The target was an integrase core domain protein from Prevotellaceae, possibly a single domain of it: MLIPPIPNRVSIEQRPEDASGQTMGDWEMDTIVGKDGKGAIVTLVEKKSSFMLMEKLDTGKQAVPLAHTVVNLLKELPVPIRTITTDNGSEFAAHEIIARELGTVVYFAHPYCSWEKGV

The starting design was a 64-residue minibinder: QTLAERSAEKQRDILPAFLPEAGDDLSQEVRDLMREIEVLLRRRRPYAAFRTMRRVLAAFRRQQ

Modelled complex:
Amino acid sequence: MLIPPIPNRVSIEQRPEDASGQTMGDWEMDTIVGKDGKGAIVTLVEKKSSFMLMEKLDTGKQAVPLAHTVVNLLKELPVPIRTITTDNGSEFAAHEIIARELGTVVYFAHPYCSWEKGV
Amino acid sequence: QTLAERSAEKQRDILPAFLPEAGDDLSQEVRDLMREIEVLLRRRRPYAAFRTMRRVLAAFRRQQ
């Protein structure tokens, strides 16, 4: 079975070049799966400061509940948000909710490329 | 208590439920890192705690 595509994905290649942790507002978003099906956690790290947010995903990796959890984590905090970068996990399919509610763009890492090329 | 301190304390409270039981799958590295997080929070160093927390998560993934 093919994994459903993420609609309207915005590639990391479209992300500003300076979104590498030199200024505040660039976040990394990820998920962690609990052992033996114990659910999941979403993590958000602000790359310059290392400031971290974490929250339980009561419904696991479902995309719409994850998006609302992310919005709730960030919307009420006095933190700058310019970019959010994540991998291509299907749990991020509702990224447009995140982008709209926070006034940002969610960027997706390359699905097939490794930055680790042999030299 | 700062926003960073509150966030780091919440993560300390959430994360243990998602880690393996200490006697079964938890390595000495993970136990040492969690102890370090407690010390850092008592010393009011939440950003060092965040960096140590990322190491806990990385170690957990390596054990799986």
């Amino acid at each position: 079975m093919l994994i459903p595509p993420i609609p309207n994905r915005v590639s990391i290649e479209q992300r500003p070049e300076d979104a590498s942790g030199q200024t505040m507002g660039d976040w990394e978003m990820d998920t962690i799966v609990g052992k033996d099906g114990k659910g999941a956690i979403v993590t958000l790290v602000e790359k310059k400061s290392s400031f971290m947010l974490m929250e339980k995903l009561d419904t696991g990796k479902q995309a719409v509940p994850l998006a609302h959890t992310v919005v709730n984590l960030l919307k009420e905090l006095p933190v700058p948000i310019r970019t959010i970068t994540t991998d291509n996990g299907s749990e991020f399919a509702a990224h447009e909710i995140i982008a709209r509610e926070l006034g940002t763009v969610v960027y997706f890492a390359h699905p097939y490329c490794s930055w680790e090329k042999g030299v | 208590q700062t926003l960073a301190e509150r966030s780091a304390e919440k993560q300390r409270d959430i994360l243990p439920a998602f880690l393996p039981e200490a006697g079964d799958d938890l390595s000495q590295e993970v136990r040492d890192l969690m102890r370090e997080i407690e010390v850092l929070l008592r010393r009011r160093r939440p950003y060092a705690a965040f960096r140590t927390m990322r190491r806990v998560l990385a170690a957990f993934r390596r054990q799986q």

The site lay mostly on the target's strands, where Ile32, Ile41, Val45, Phe51, Met52 and Met54 offered a hydrophobic surface bordered by Glu28, Asp30, Glu55 and a loop carrying Lys35. The binder met it with its first and third helices. All structures and binding effects described here were computed, not measured, and may be mistaken. Each variant was built on and compared with the reference, meaning the best design up to that point.

Phe60→Asp scored far below the starting design. The binder's Phe60, on the third helix, had only grazed the target's Val33, and the variant had no reliable pose. So slight a contact hardly explained the loss, though the ring may have supported the binder's own fold in a way a carboxylate could not.

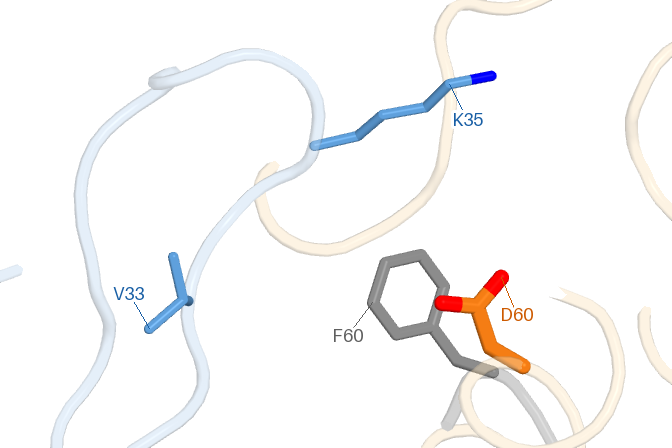
Phe60→Asp near the target's Val33 and Lys35, with the variant laid onto the earlier pose, the old side chain gray, the new one orange and target residues blue. These views use one predicted model apiece and draw its polar contacts as dashes; the text counts only contacts that most of the models share.

Ala4→Pro, Gln11→Ala and Arg54→Gln together were computed to be strongly unfavorable. Ala4 had rested on the target's Phe51, Gln11 had hydrogen-bonded to the backbone of its Met52, and Arg54 had formed a salt bridge with its Glu28. No dependable pose emerged. Proline lacks the amide hydrogen used in helical bonding, which made it a suspect, but the three effects could not be separated.

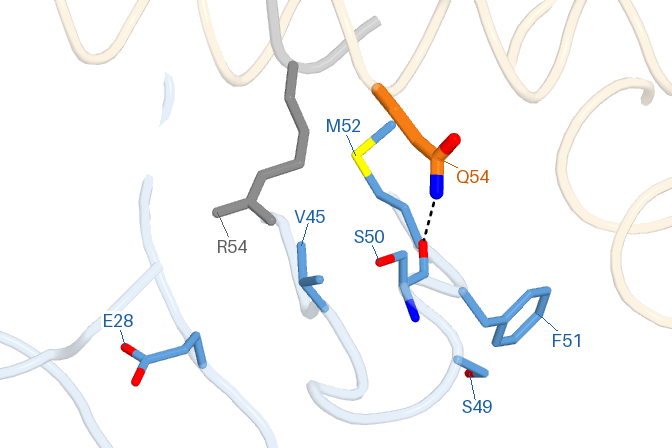
Arg54→Gln among the target's Glu28, Val45 and Ser49 to Met52.

The pair Ser7→Asp and Tyr47→Phe scored far below the reference, with no settled binding arrangement. Ser7 had touched the target's Phe51 and hydrogen-bonded to the backbone of its Met52, while Tyr47 had lain against its Ser49 and Phe51. Burying a charge at position 7 seemed likelier to be costly than removing a hydroxyl at 47, although neither was tested alone.

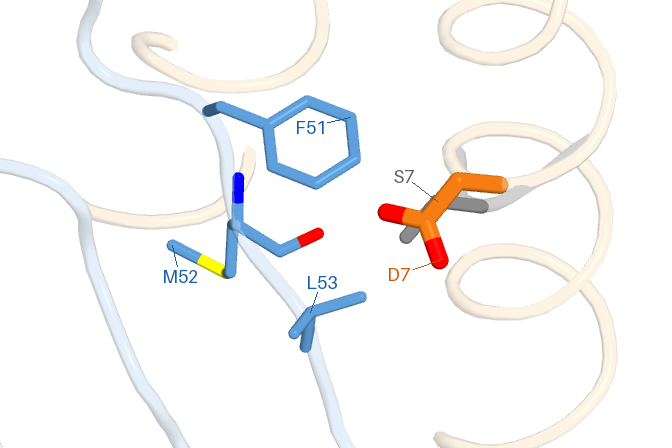
Ser7→Asp beside the target's Phe51, Met52 and Leu53.

Phe50→Met with Arg54→Gln scored above the reference. Met50 kept the ring's contacts with the target's Phe51 and Met52 but let go of its Ser50. Gln54 gave up the salt bridge to the target's Glu28, stayed against its Val45 and Met52, and hydrogen-bonded to the backbone of its Ser50, a residue the binder's Arg51 now also touched. A flexible methionine and a shorter, neutral amide may have fitted the strands better, with the credit belonging to the pair. Both were carried forward in the new reference.

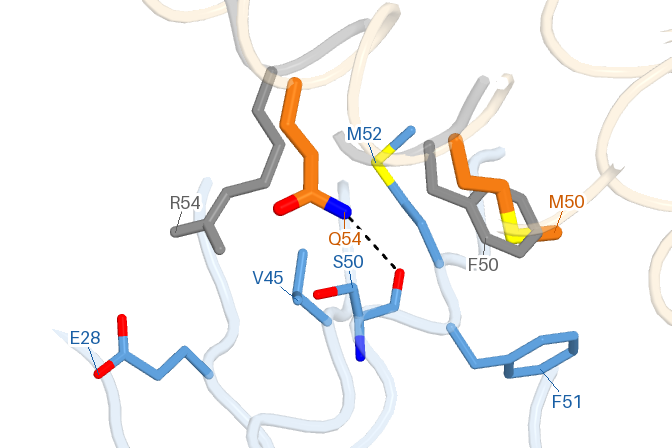
Arg54→Gln and Phe50→Met with the target's Glu28, Val45, Ser50, Phe51 and Met52.

Combining Ile14→His with Tyr47→Leu was computed to be highly unfavorable, and the binder could not be placed with confidence. Ile14 had sat against the target's Met54 and Lys56, and Tyr47 against its Ser49 and Phe51. A polar imidazole could be a poor substitute for an aliphatic group next to methionine, but the ring at 47 had been removed too.

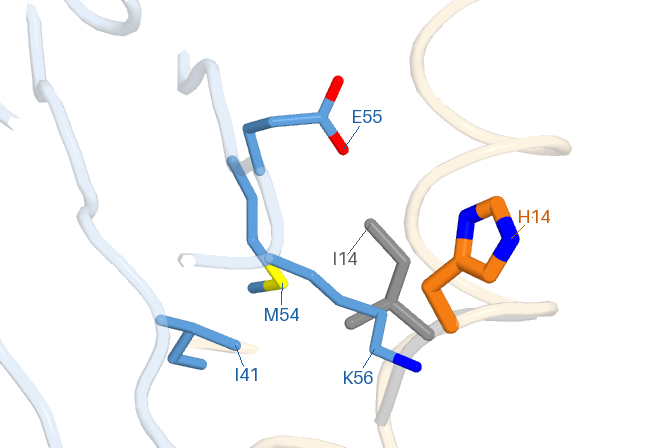
Ile14→His near the target's Ile41, Met54, Glu55 and Lys56, with the variant superimposed on the earlier pose.

Tyr47→Trp scored about level with the reference and was not kept. The indole covered the same target residues, Ser49 and Phe51. Elsewhere the binder's Ile14 reached the target's Glu55, while its Ala4 and Arg51 lost their contacts. There appeared to be room for a larger ring, but no reward for it.

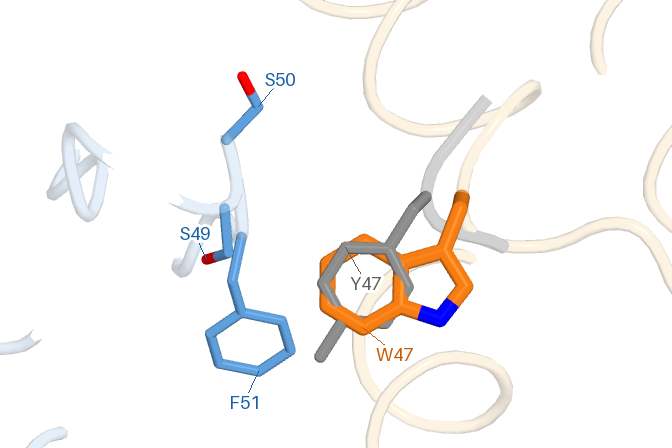
Tyr47→Trp beside the target's Ser49, Ser50 and Phe51.

With Ser7→Trp, the design scored far below the reference. Tryptophan reached the target's Leu53, Leu73 and Leu77, but abandoned serine's contact with its Phe51 and the hydrogen bond to its Met52 backbone. At the binder's far end, Gln64 lost a hydrogen bond to the target's Val33 backbone. New hydrophobic contacts evidently could not compensate, perhaps because the bulky ring disturbed the seating of the first helix.

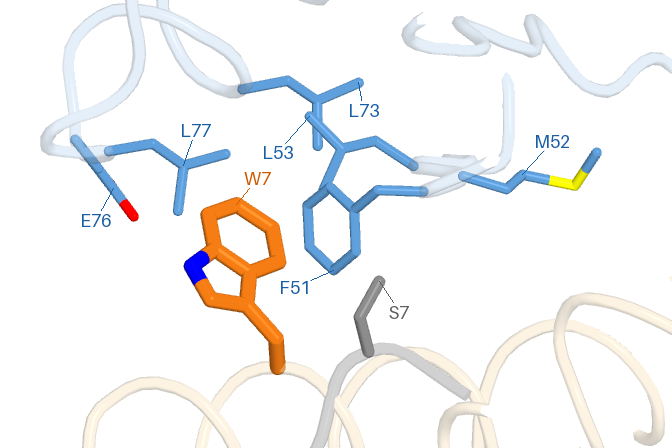
Ser7→Trp among the target's Phe51 to Leu53, Leu73, Glu76 and Leu77.

Gln63→Trp was computed to be roughly neutral. Glutamine had scarcely reached the target's Lys35, whereas tryptophan lay against it. Such a peripheral contact with a flexible lysine was probably worth little, and the reference stayed unchanged.

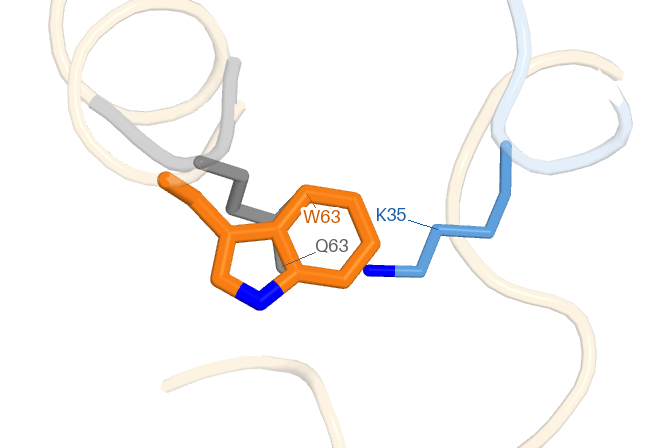
Gln63→Trp next to the target's Lys35.

Leu57→Tyr was computed to be very unfavorable. Leucine had nestled among the target's Ile32, Met52 and Met54, and tyrosine kept the first two but lost Met54. This hydrophobic patch seemed to suit a compact, branched side chain better than a long, rigid ring ending in a hydroxyl.

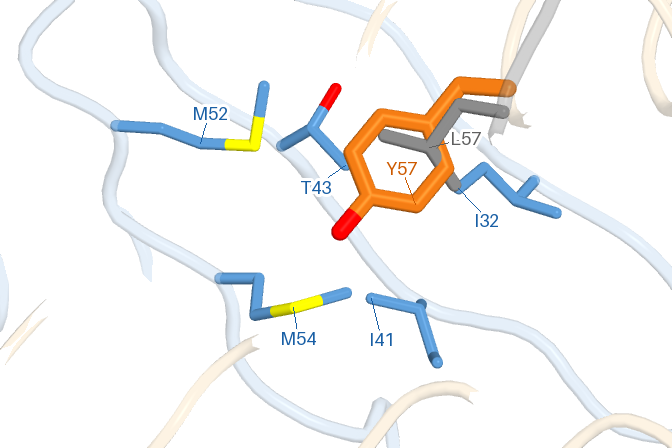
Leu57→Tyr with the target's Ile32, Ile41, Thr43, Met52 and Met54.

A variant carrying Lys10→Trp, Gln11→Glu and Gln64→Ala scored far below the reference and gave no trustworthy pose. Lys10 had paired with the target's Glu55, while Gln11 and Gln64 had hydrogen-bonded to the backbone of its Met52 and Val33, respectively. Losing these polar groups, or placing a negative charge by the target's methionines, could each have contributed.

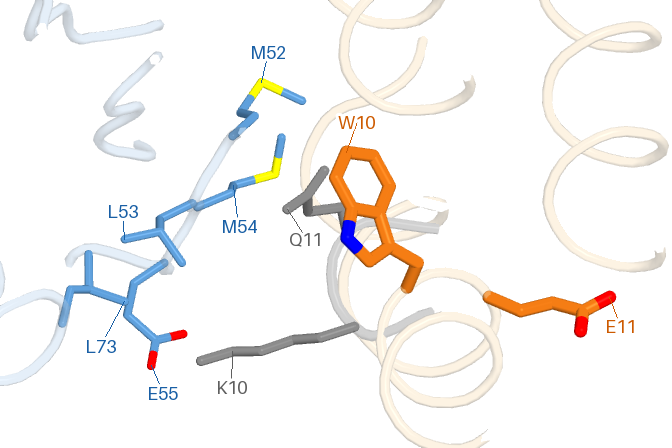
Gln11→Glu and Lys10→Trp near the target's Met52 to Glu55 and Leu73, with the variant laid onto the earlier pose.

Tyr47→Leu with Arg61→Leu scored about the same as the reference and was not adopted. Leu47 held on to the target's Phe51 but not its Ser49. Leu61 lost arginine's salt bridge to the target's Asp30 and only brushed its Ile32, and the hydrogen bonds from the binder's Ser7 and Gln64 disappeared as well. None of these polar contacts therefore looked indispensable. Tolerance of Leu47 here also pointed to His14 as the likelier problem in their earlier pairing.

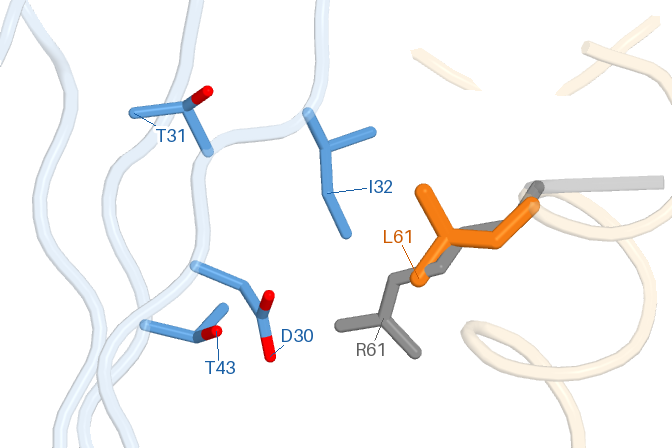
Arg61→Leu beside the target's Asp30, Thr31, Ile32 and Thr43.

Gln11→Leu scored below the reference. Leucine kept the contacts with the target's Met52 and Met54 and added its Leu53, but could not make the backbone hydrogen bond. The binder's Phe18 also slipped off the target's Gly39. A branched side chain may have crowded the strand while offering no polar bond in return.

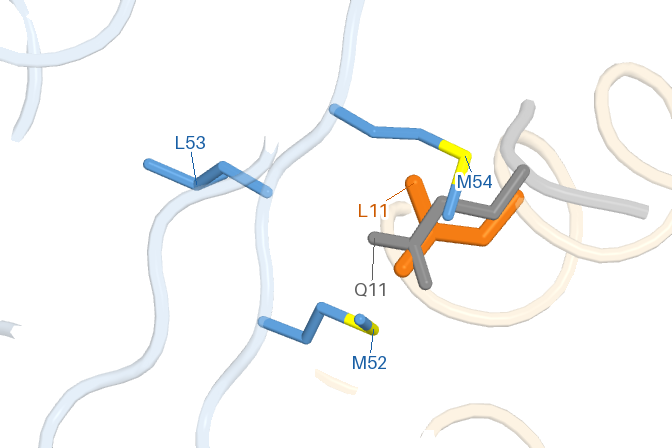
Gln11→Leu against the target's Met52, Leu53 and Met54.

Phe18→Gln was computed to be strongly unfavorable. The ring had spread over the target's Gly34, Gly39, Ala40 and Ile41, whereas glutamine touched only Ile41. Glycines leave backbone exposed for a flat ring to lie on, and a flexible polar side chain probably could not cover that surface.

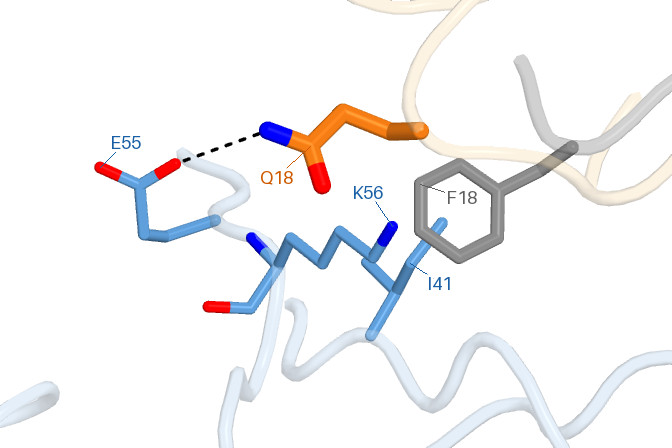
Phe18→Gln with the target's Ile41, Glu55 and Lys56, the old binder laid onto the new pose.

The mutation Ala4→Phe scored far below the reference. Both side chains touched the target's Phe51, so the added bulk found no new partner. The binder's Ile14 gained the target's Ile41 while its Gln54 lost the target's Val45, suggesting that the ring had shifted the whole binder.

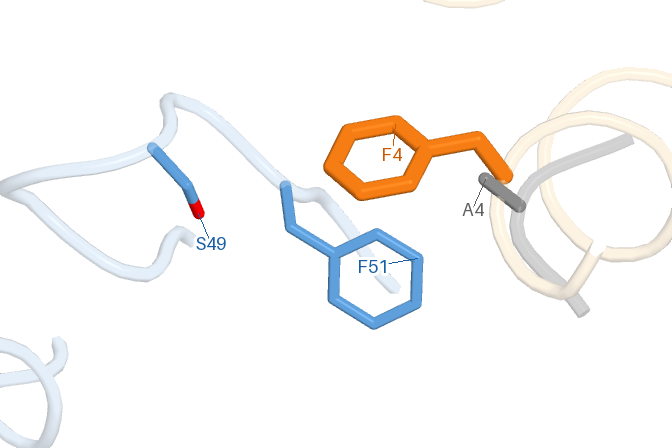
Ala4→Phe beside the target's Ser49 and Phe51.

Gln11→Ala, this time alone, scored above the reference. Alanine touched only the target's Met54, giving up both the contact and the hydrogen bond with its Met52. The binder's Ile14 gained the target's Glu55, while its Gln54 and Leu57 lost the target's Met52. The contacts offered no obvious reason for the gain, but a small, helix-favoring residue may have relieved crowding, which would fit leucine's poorer result. This variant became the reference. Since it contained both Ala11 and Gln54, it also strengthened suspicion of Pro4 in the earlier triple mutation.

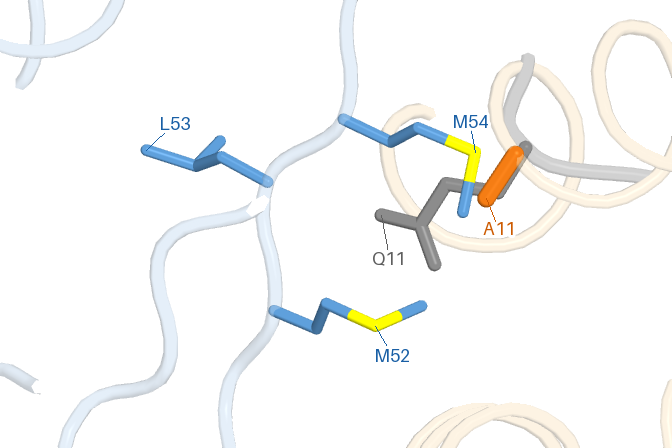
Gln11→Ala facing the target's Met52, Leu53 and Met54.

Together, Phe18→Tyr, Tyr47→Arg and Arg61→Lys were computed to be unfavorable. Tyr18 kept most of the ring's contacts but lost the target's Val33. Arg47 traded packing on the target's Ser49 and Phe51 for a hydrogen bond to the Ser49 backbone. Lys61 preserved the salt bridge to the target's Asp30 and added a bond to its Thr31 backbone. The binder's Glu21 also paired with the target's Lys35, while its Ser7 lost a hydrogen bond. The new polar contacts may not have repaid the lost packing, though no single mutation could be blamed.

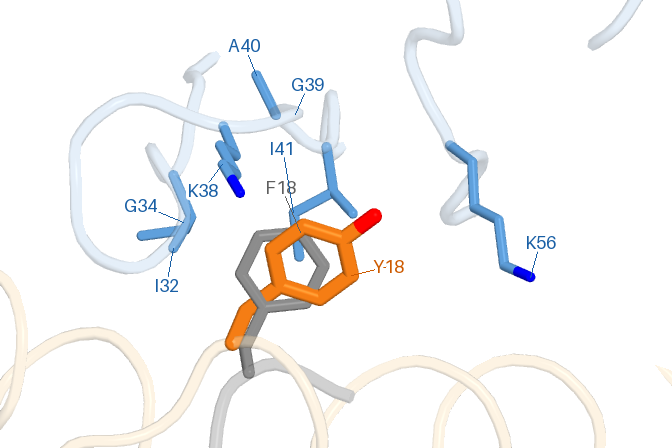
Phe18→Tyr among the target's Ile32, Gly34, Lys38 to Ile41 and Lys56.

Ser7→Asn scored on a par with the reference and was not retained. Asparagine stayed on the target's Phe51 and reached its Leu53, without the hydrogen bond to its Met52. Set beside aspartate and tryptophan, this suggested that modest size and neutrality mattered more here than the bond itself.

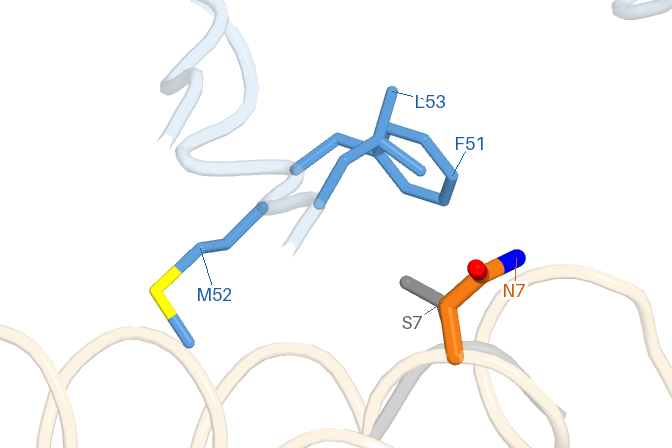
Ser7→Asn beside the target's Phe51, Met52 and Leu53.

Pro16→Val, Thr52→Val and Val56→Ala were jointly computed to be favorable. None of these binder positions touched the target consistently, before or after. Elsewhere, however, Phe18 gained the target's Ile32, Gln54 regained its Met52, and the backbone of Ala22 hydrogen-bonded to that of its Lys35. In exchange, Leu3 left the target's Leu77, Leu57 left its Met54, and Gln54 lost the bond to its Ser50. The benefit was presumably indirect, perhaps from removing a proline within the first helix or adjusting how the helices packed together. All three mutations entered the new reference.

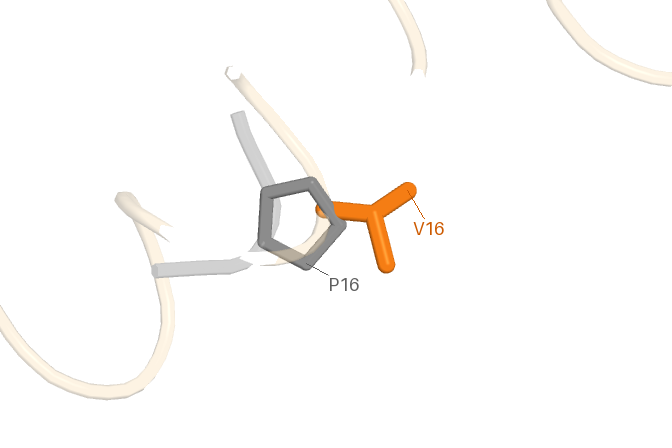
Pro16→Val, with no target residue close enough to be drawn.

Ile14→Phe with Gly23→Ala scored far below that reference. Phe14 kept the target's Met54 and Glu55 but lost its Lys56, and the binder's Phe18 came off the target's Gly34. Position 23 barely reached the target's Lys35 in either form. As with histidine, a ring may have fitted poorly at 14, although alanine could also have strained the binder's loop.

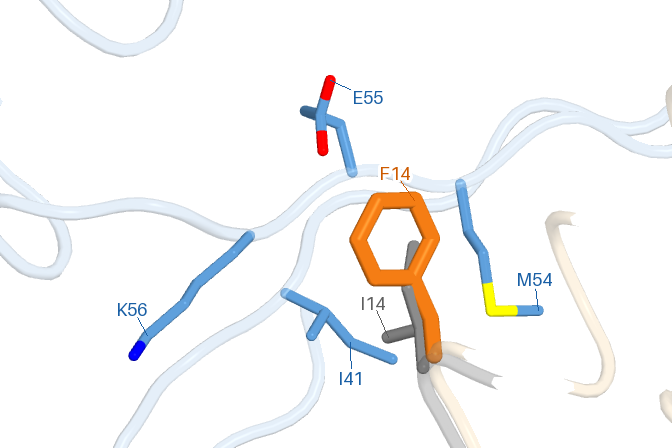
Ile14→Phe with the target's Ile41, Met54, Glu55 and Lys56.

The best design overall carried Gln11→Ala, Pro16→Val, Phe50→Met, Thr52→Val, Arg54→Gln and Val56→Ala. It scored far above the start, with a confidently predicted interface, and had this sequence: QTLAERSAEKARDILVAFLPEAGDDLSQEVRDLMREIEVLLRRRRPYAAMRVMQRALAAFRRQQ

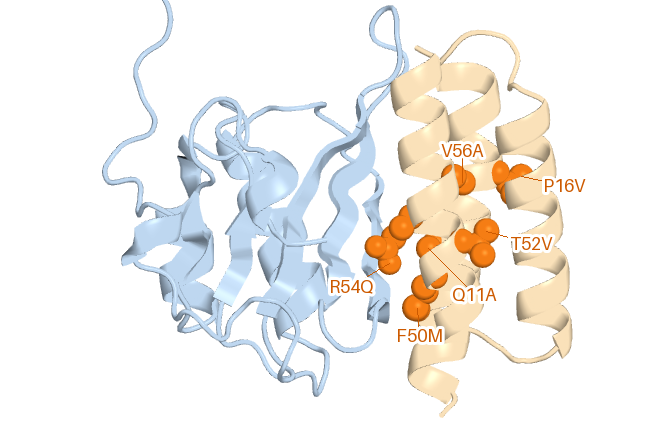
The whole final complex, with the target pale blue, the binder pale orange and side chains that differ from the start as orange spheres.

Against this target, the predictions favored a first helix with small side chains facing the strand from Phe51 to Met54: alanine at binder position 4, serine or asparagine at 7, and alanine at 11. Further along, they favored Ile14 against the target's Met54 and Lys56, and Phe18 over its Gly34, Gly39, Ala40 and Ile41. On the third helix, they favored Met50 and Gln54 as a pair around the target's Met52, with Leu57 and Phe60 by its Ile32. Position 47 tolerated tyrosine, tryptophan and, in one combination, leucine against the target's Phe51. Salt bridges to the target's Glu55, Asp30 and Lys35 bordered the final interface, though the one to Asp30 appeared dispensable.

The predictions argued against large rings at binder positions 4, 7 and 57, leucine at 11, glutamine at 18 and aspartate at 60. Less certainly, since these came only in combinations, they disfavored proline at 4, rings at 14 and acids at 7 or 11. Overall, they favored a close fit to the strands, possibly helped by residues away from the interface, over added bulk or extra polar bonds.